Scientist: How does one binder satisfy a surface that is greasy in one spot and positively charged in the next? That is the problem on the plasmid replication protein RepL domain-containing protein from Methylophaga. The partner to be improved is a nanobody, and both chains are numbered sequentially.

Target sequence: MSKNDYFSDNHWDRLLDIVISTGQVDDLSTTALDVLNRISDNGDPTTYVSLVQLHELKQKTGKKYSSVFRAISELVQAEIIIHRYDIDASVYMLHPRLIHTLTRMVS
Starting nanobody: EVKLVESGGGLVQPGGSLRLSCAASGSISDLKYIGWYRQTPGKQRDLVADISDGDDLDYGDSVKGRFTISRDNTKNTVYLQMNSLKPEDTAVYYCYGIYPNFAMYWGQGTQVTVSS

Here is the predicted structure of the unmutated complex.
């Protein structure tokens, strides 16, 4: 089954709009916004989980490893995502504080 | 959890030098990155410099060649030597540390003002 066949309701697609509308863009680097988009691209709308390797984020953003690492740390500190490093370094979750806002936007 | 305290900010003339220090409450050798951001009012934070646990250095483009980051693990302190200062370097300078699990901690900042 292709991604296009199931692509109808993905809360991750609206995450940047939420970050902009809440004013959080001023607290984030441009690299953090690019990294957020890449995490969102891999997001599962039903589980609110995104699986993406740090190497893949580096490749897709074209940034140094250190810049991507800092960007992830910025997103975690801003409570935009939860990095489930306790499970695996590739595991990210949409932060619960944003879920109800994203649910209202979709419904 | 690390606590970071900056010092060494102040008023300096263009072309002058300052040295910032960031003292950590715990071992900085446990951090993946430790370094400096700066922020002017109404603008996004800019990377100034950081140093990794493997001693890899990263500098913002606007400070490359003028600023030098270093650390002393025995004193749990990181330093920023700022030479050839320009008015554009005026900002609040924040020390930050990032653990391998991506946890990030900031100091309260120190003001650097470059003015004739």
């Amino acid at each position: 089954m292709s991604k296009n066949d199931y692509f109808s309701d993905n809360h991750w697609d609206r995450l940047l709009d939420i970050v902009i509308s809440t004013g959080q863009v001023d607290d984030l680097s441009t690299t953090a916004l690019d990294v957020l988009n890449r995490i969102s691209d891999n997001g599962d709308p039903t589980t609110y989980v995104s699986l993406v390797q740090l190497h893949e984020l580096k490749q897709k953003t074209g940034k140094k490893y250190s810049s991507v690492f800092r960007a992830i740390s910025e997103l975690v500190q801003a409570e935009i995502i939860i990095h489930r490093y306790d499970i695996d370094a590739s595991v990210y979750m949409l932060h619960p504080r944003l879920i109800h806002t994203l649910t209202r936007m979709v419904s | 959890e690390v606590k970071l305290v900056e010092s060494g900010g102040g008023l300096v003339q263009p072309g002058g030098s300052l040295r910032l220090s960031c003292a950590a409450s715990g071992s900085i050798s446990d951090l993946k990155y430790i370094g400096w951001y700066r922020q002017t009012p109404g603008k996004q934070r800019d990377l100034v410099a950081d140093i990794s646990d493997g001693d890899d250095l990263d500098y913002g483009d606007s400070v490359k060649g003028r600023f030098t980051i270093s650390r002393d693990n025995t004193k749990n302190t990181v330093y920023l030597q700022m030479n050839s200062l320009k008015p554009e370097d005026t900002a609040v300078y924040y020390c930050y540390g990032i653990y391998p699990n991506f946890a990030m901690y900031w100091g309260q900042g120190t003001q650097v003002t470059v003015s004739s």

Colleague: On the target, F69, I72 and Y85 offer greasy, largely aromatic surface, while K64 and R70 bring positive charge close by. The starting binder meets the first group mainly with F102, I98 and Y33, and the second with D50 and D58. Every effect on binding discussed here comes from a structure prediction model, not from a laboratory test.

Scientist: Start with D50A/Y96W. In the binder, D50 in CDR2 forms a salt bridge with the target's R70, and Y96 in CDR3 lies against the same arginine. What happens?

Colleague: The double mutant is far less likely to bind, by the model, so the start remains the running best. No dependable pose emerges, so there are no new contacts to read. Alanine has no charge to offer R70, which probably hurts, though the two mutations are not separated.

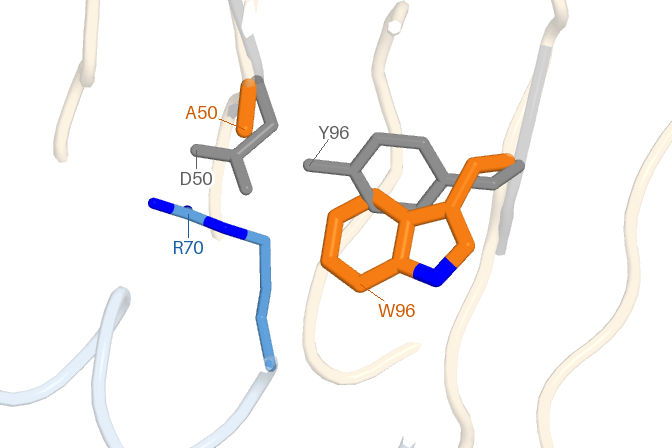
Close-up of D50A and Y96W near the target's R70, old side chains gray, new ones orange and target blue, with the variant laid onto the earlier design's pose. The close-ups each come from a single predicted structure, whose polar contacts are dashed; only those that persist from model to model count as bonds in the text.

Scientist: Next, D55G/Y99G/P100Y. D55 in CDR2 has no lasting target contact. In CDR3, Y99 only grazes F69, and P100 grazes F69 and Y85.

Colleague: This one comes out far behind in the prediction, and the start is kept. The model can't place it reliably. These residues do little at the interface, so their contacts don't explain so large a drop. Two glycines may make the loops floppier, but that is a guess.

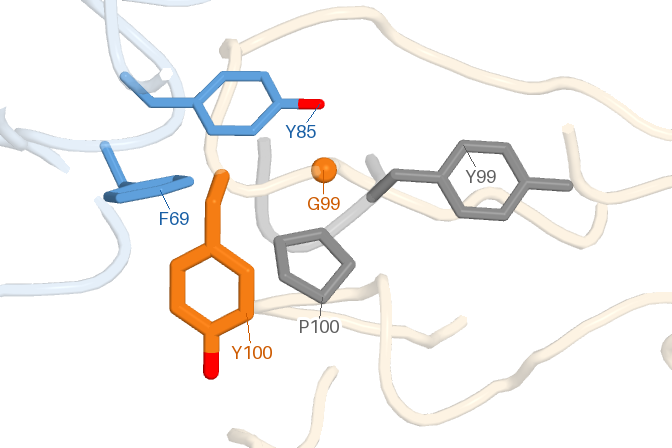
Close-up of Y99G and P100Y, with the target's F69 and Y85.

Scientist: Then I98R/N101M, both in CDR3. I98 nestles against the target's F69, R70 and S73, and N101 rests on Y85.

Colleague: It is expected to be a much weaker binder, and the running best is unchanged. Again there is no trustworthy pose. Arginine at 98 would put a positive charge near R70, so repulsion is a likely contributor.

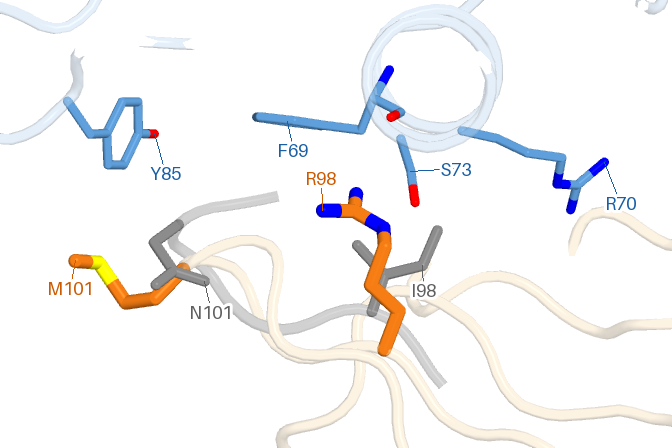
Close-up of I98R and N101M, with the target's F69, R70, S73 and Y85.

Scientist: What if I98 is made smaller instead? The trial is I98A/Y99T: the same isoleucine against F69, R70 and S73, plus the tyrosine that brushes F69.

Colleague: By the model, that pair is far less likely to bind, and the start stays in place. The prediction gives no settled arrangement. Alanine is probably too small to fill isoleucine's place beside F69, but Y99T could share the blame.

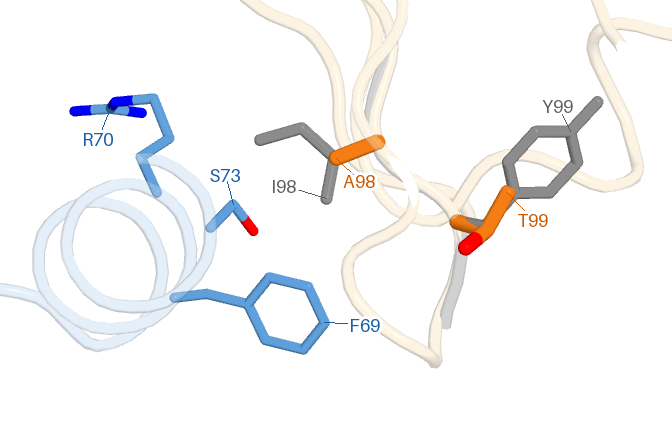
Close-up of I98A and Y99T by the target's F69, R70 and S73, with the variant laid onto the earlier design's pose.

Scientist: Now Y33W/F102E/M104N. Y33 in CDR1 covers the target's S66 and F69. F102 in CDR3 sits among F69, I72, H83 and Y85, and its backbone hydrogen-bonds to S73. M104, also in CDR3, touches S73 and E74.

Colleague: The prediction puts the triple mutant far behind, so nothing is carried forward. Its pose can't be trusted. Glutamate at 102 would bring a charge into a mostly greasy pocket, a plausible main cause, though three mutations arrive together.

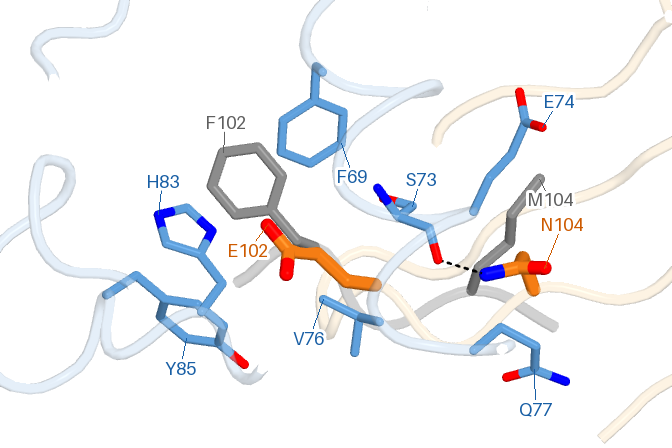
Close-up of F102E and M104N, with target residues including F69, S73, E74, H83 and Y85.

Scientist: Would a bigger aromatic suit that pocket? Y99F/F102W keeps rings at both positions. Y99 only skims F69, while F102 has the contacts just described.

Colleague: It is still expected to be a much weaker binder than the start, which remains the running best. The model finds no firm placement. Tryptophan is greasy and aromatic but larger than phenylalanine, so it may simply be too big there.

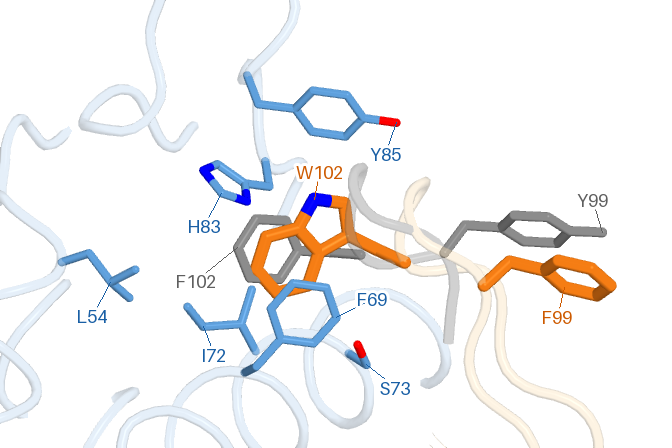
Close-up of Y99F and F102W, with target residues including L54, F69, I72, H83 and Y85.

Scientist: A gentler trial: Y33F/D55G. Y33 touches the target's S66 and F69; D55 has no steady partner.

Colleague: It comes out behind in the prediction, by a plain margin rather than a huge one, and the start is kept. No reliable pose is available. Y33F removes only a hydroxyl, and the contacts listed for Y33 don't show why that would matter. Nor do they say which mutation is responsible.

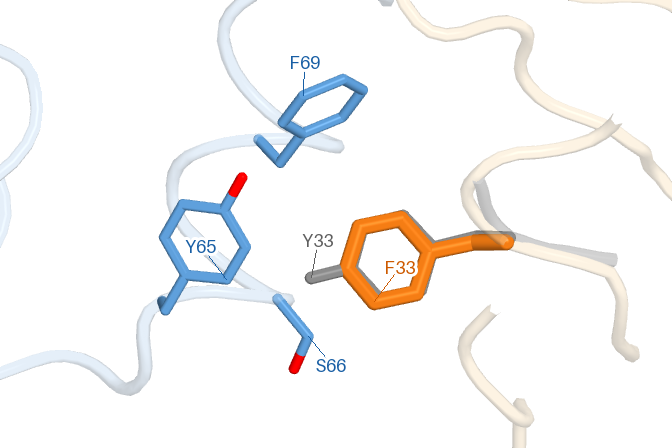
Close-up of Y33F, with the target's Y65, S66 and F69.

Scientist: K32E/L57I/P100R, then. K32 in CDR1 lies along the target's F69, L57 in CDR2 has no steady contact, and P100 lightly meets F69 and Y85.

Colleague: By the model, this trio is less likely to bind, again plainly, so the running best stands. There is no confident placement to inspect. K32E reverses a charge and P100R adds one, which may disturb the area around F69, but the blame can't be divided.

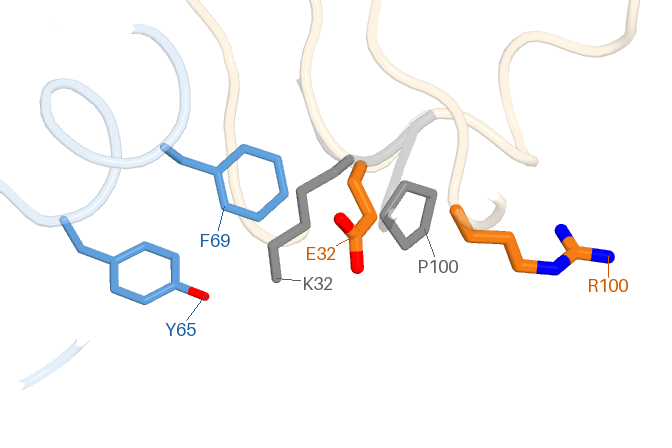
Close-up of K32E and P100R near the target's Y65 and F69, with the variant laid onto the earlier design's pose.

Scientist: What about D58P/F102N? D58 in CDR2 forms salt bridges with the target's K64 and R70 and a hydrogen bond to S66. F102 fills the pocket of F69, I72, H83 and Y85.

Colleague: A much weaker binder is expected, and the start is retained. The model commits to no pose. Proline can't replace the acid's charge, and asparagine is polar where phenylalanine was greasy, so either change could do harm.

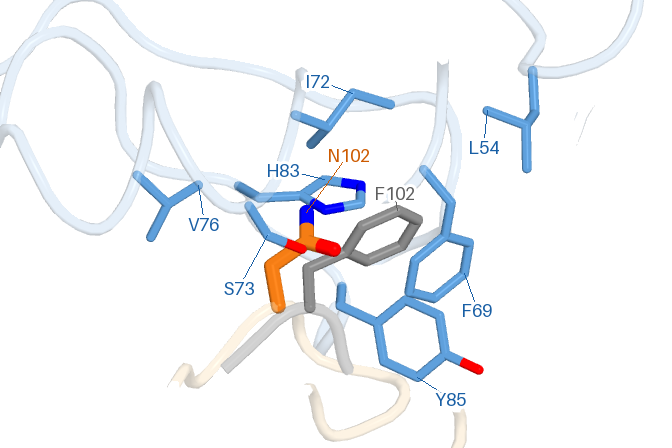
Close-up of F102N, with target residues including L54, F69, I72, H83 and Y85, the variant laid onto the earlier design's pose.

Scientist: Leucine would keep position 102 greasy. The trial is Y33I/D50K/F102L, where Y33 meets S66 and F69, D50 is paired with R70, and F102 has its usual pocket.

Colleague: It comes out far behind in the prediction, and the start holds. No pose is dependable. D50K sets a positive charge facing the target's positive R70, the clearest likely problem. Leucine also lacks a ring, so this is no clean test of it.

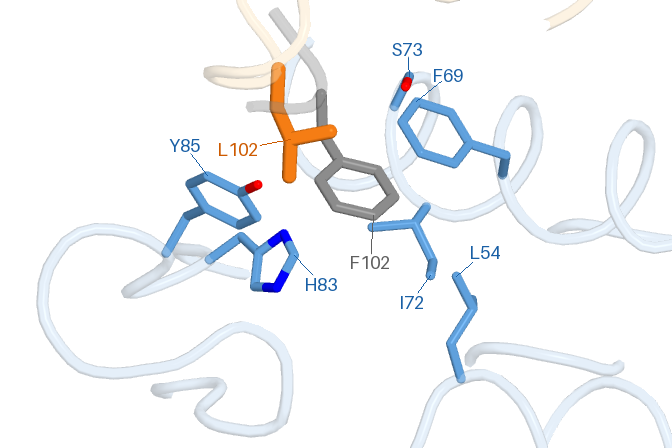
Close-up of F102L among the target's L54, F69, I72, S73, H83 and Y85, with the variant laid onto the earlier design's pose.

Scientist: And D58S/F102D? The same two positions as in the proline trial: the acid that bridges K64 and R70, and the phenylalanine in the pocket.

Colleague: The model rates it far less likely to bind, so the running best doesn't move. It offers no stable pose. The pair removes a negative charge near K64 and R70 and adds one among greasy residues, which probably suits neither place.

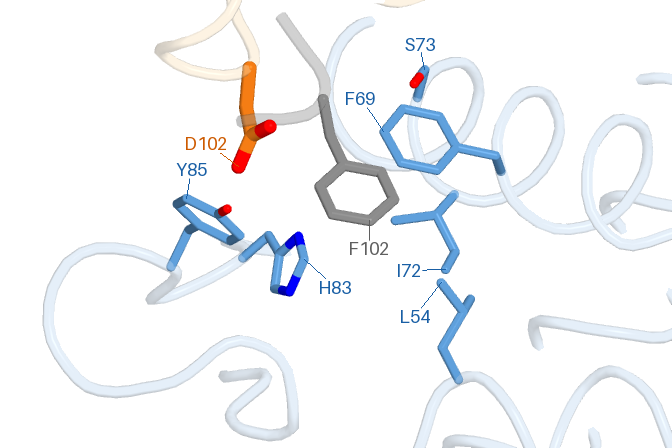
Close-up of F102D among the target's L54, F69, I72, S73, H83 and Y85, with the variant laid onto the earlier design's pose.

Scientist: Try K32Y/D50K. K32 rests on the target's F69, and D50 holds R70 through a salt bridge.

Colleague: This is predicted to be a much weaker binder, and the start is kept. Its pose is unresolved. A tyrosine could in principle suit F69, so the lysine facing R70 is the likelier culprit, though K32Y isn't tested alone.

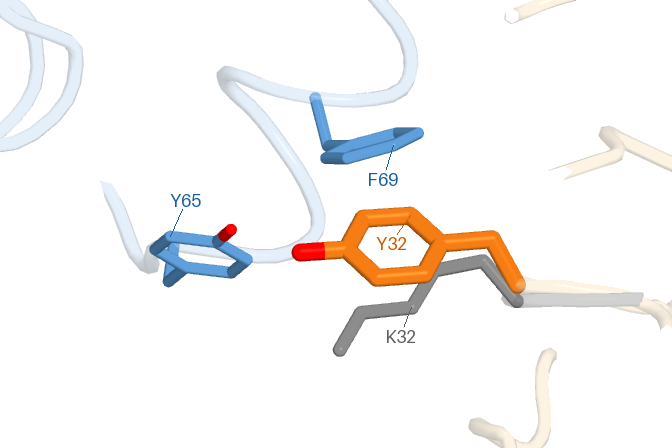
Close-up of K32Y, with the target's Y65 and F69, the variant laid onto the earlier design's pose.

Scientist: Next comes L57T/Y96W/M104D. L57 has no steady contact, Y96 lies against the target's R70, and M104 touches S73 and E74.

Colleague: It comes out far ahead in the prediction and becomes the new running best. W96 still covers R70, and T57 still has no steady partner. D104 now hydrogen-bonds to S73 and Q77. Elsewhere, the binder's D50 gains a hydrogen bond to S66 and W106 meets R70, while Y37 loses its bond to E74 and L47 its contact with R70. An acid near R70 is a reasonable explanation, but the three mutations share the credit.

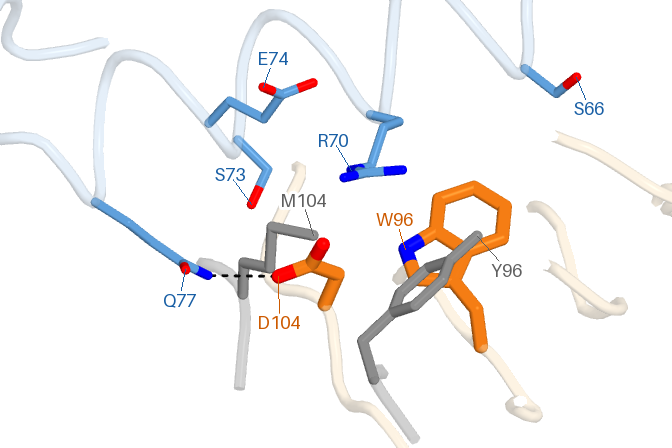
Close-up of Y96W and M104D, with the target's S66, R70, S73, E74 and Q77.

Scientist: From that new design, F102Y/D104S. F102 still sits among F69, I72, H83 and Y85 with its backbone bond to S73, and D104 bonds to S73 and Q77.

Colleague: It is less likely to bind, by the model, so the previous design stays. Here the pose is readable: Y102 keeps F69, I72, H83 and the backbone bond but loses Y85, and S104 keeps S73 but loses Q77. Fewer contacts fit the weaker prediction. Serine also lacks aspartate's charge.

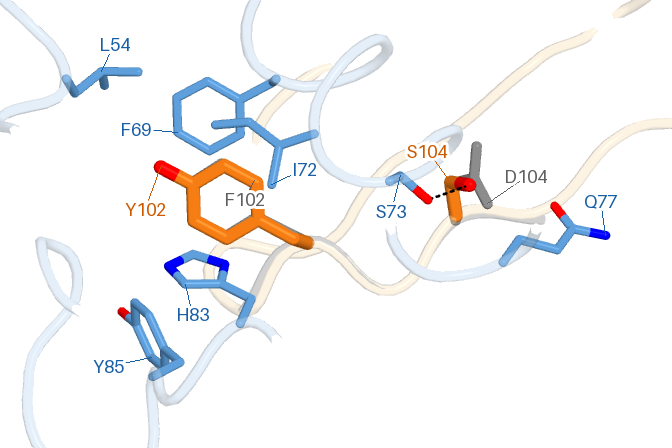
Close-up of F102Y and D104S, with target residues including F69, I72, S73, Q77, H83 and Y85.

Scientist: D58E/I98F/F102R, then. In the running best, D58 lies against the target's K64, I98 against F69, and F102 in its pocket.

Colleague: The triple mutant falls far behind in the prediction and is dropped. No convincing pose appears. D58E keeps the negative charge, so suspicion falls more on F102R, which brings a positive charge into greasy surroundings. The larger I98F may add to the trouble.

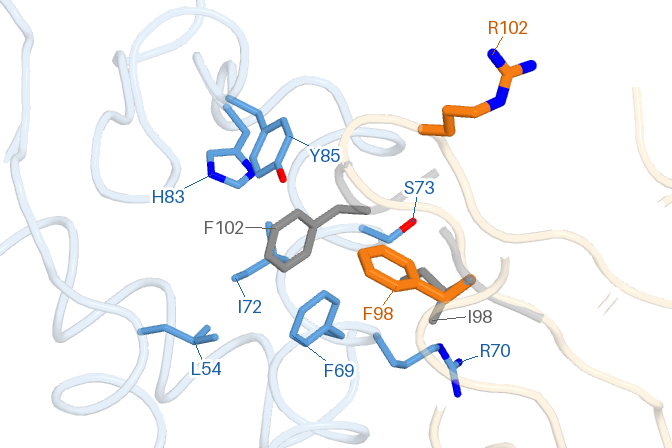
Close-up of I98F and F102R, with target residues including F69, R70, I72, H83 and Y85, the variant laid onto the earlier design's pose.

Scientist: What about P100A/A103E in CDR3? P100 makes only slight contact with F69 and Y85, and A103 has no steady contact.

Colleague: It is expected to be a stronger binder, by a plain margin, and becomes the running best. Yet A100 touches the target as lightly as proline did, and E103 has no steady partner. The gains lie elsewhere: Q44's side chain bonds to the backbone of the target's D26, and T57's backbone bonds to K64. How the two mutations lead to that isn't clear from the contacts.

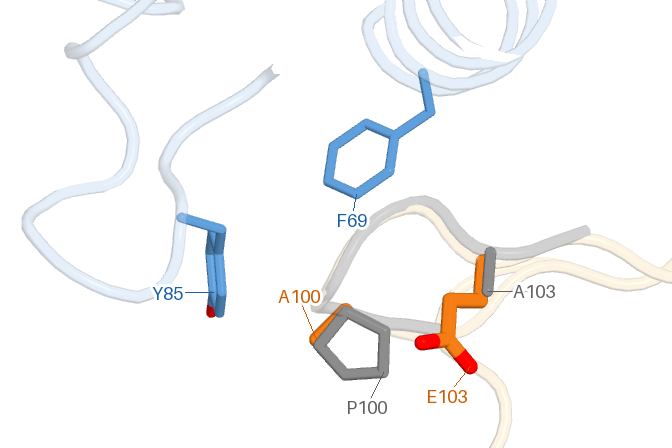
Close-up of P100A and A103E, with the target's F69 and Y85.

Scientist: Now Y33Q/I98T/F102M. Y33 covers the target's Y65, S66 and F69, I98 meets F69, and F102 reaches L54, F69, I72, H83 and Y85.

Colleague: It is far less likely to bind, by the model, and the running best is unchanged. The pose can't be relied on. Three greasy or aromatic contacts are altered at once. Methionine is greasy but has no ring, and glutamine and threonine are more polar than what they replace, so a weakened greasy core is the likely reason.

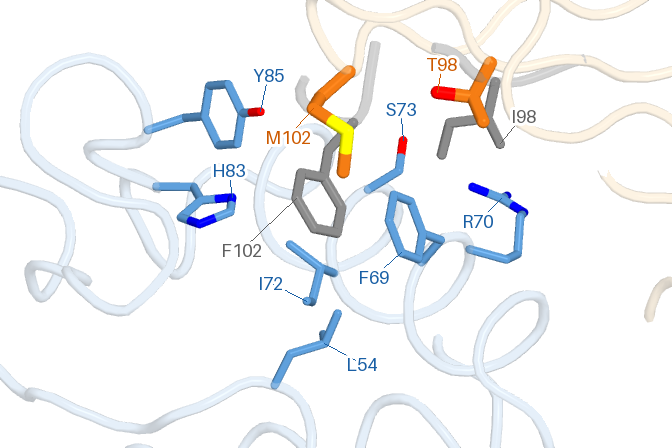
Close-up of I98T and F102M, with target residues including L54, F69, I72, H83 and Y85, the variant laid onto the earlier design's pose.

Scientist: And Y33D/F102D/D104G? Y33 and F102 have the contacts just given, while D104 forms a salt bridge with the target's R70 and hydrogen bonds to S73 and Q77.

Colleague: This comes out far behind in the prediction, so the running best is retained. The binder shifts to a different pose: D33 touches only Y65, D102 meets H55, and G104 has no steady contact. Acids replace two aromatics while the useful acid at 104 is lost, which probably undoes the original fit.

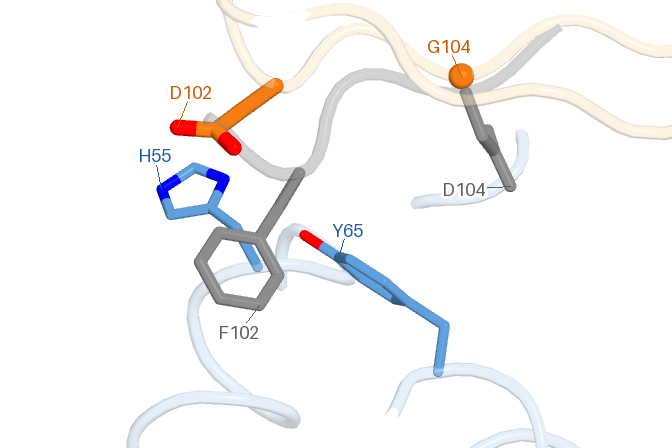
Close-up of F102D and D104G, with the target's H55 and Y65, the old binder laid onto the new pose.

Scientist: Which design finishes as the overall best?

Colleague: The one with L57T/Y96W/M104D and P100A/A103E together. It is far more likely to bind than the start, by the model, though its interface is predicted with only moderate confidence.

Final nanobody: EVKLVESGGGLVQPGGSLRLSCAASGSISDLKYIGWYRQTPGKQRDLVADISDGDDTDYGDSVKGRFTISRDNTKNTVYLQMNSLKPEDTAVYYCWGIYANFEDYWGQGTQVTVSS

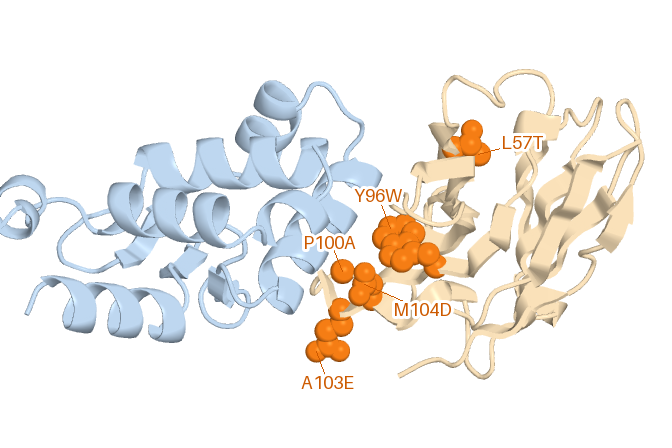
The whole final complex, target pale blue and binder pale orange, with side chains that differ from the start as orange spheres.

Scientist: So what does this target want from a binder?

Colleague: The predictions favor a greasy, aromatic center with acids around it. Phenylalanine at 102 is the clearest case: charged, polar, ringless and larger replacements all fall behind, and tyrosine does too, though always alongside other mutations. It serves L54, F69, I72, H83 and Y85 on the target. I98 looks best as a mid-sized greasy residue against F69, since arginine, alanine, phenylalanine and threonine all sit in losing combinations. Y33 is also worth keeping over Y65, S66 and F69, though none of its replacements is tested alone.

Scientist: And around the positive charges?

Colleague: Keep acids at 50 and 58, near S66 and K64. Alanine or lysine at 50, and proline, serine or glutamate at 58, appear only in designs that fall behind. Aspartate at 104 is favored for reaching R70, S73 and Q77; serine and glycine there come with losses. Tryptophan at 96 suits R70 in the best design, but it also appears in a losing pair with D50A, so it can't carry the interface alone. K32 is best left beside F69, with less certainty.

Scientist: What should be avoided?

Colleague: Positive charge facing R70, and charge of either sign in the pocket around F102. Positions with little direct contact need care as well: P100A appears in an improved design, while P100Y and P100R appear in weaker ones, and the contacts don't fully explain why. Where mutations come together, testing them singly would show which one matters.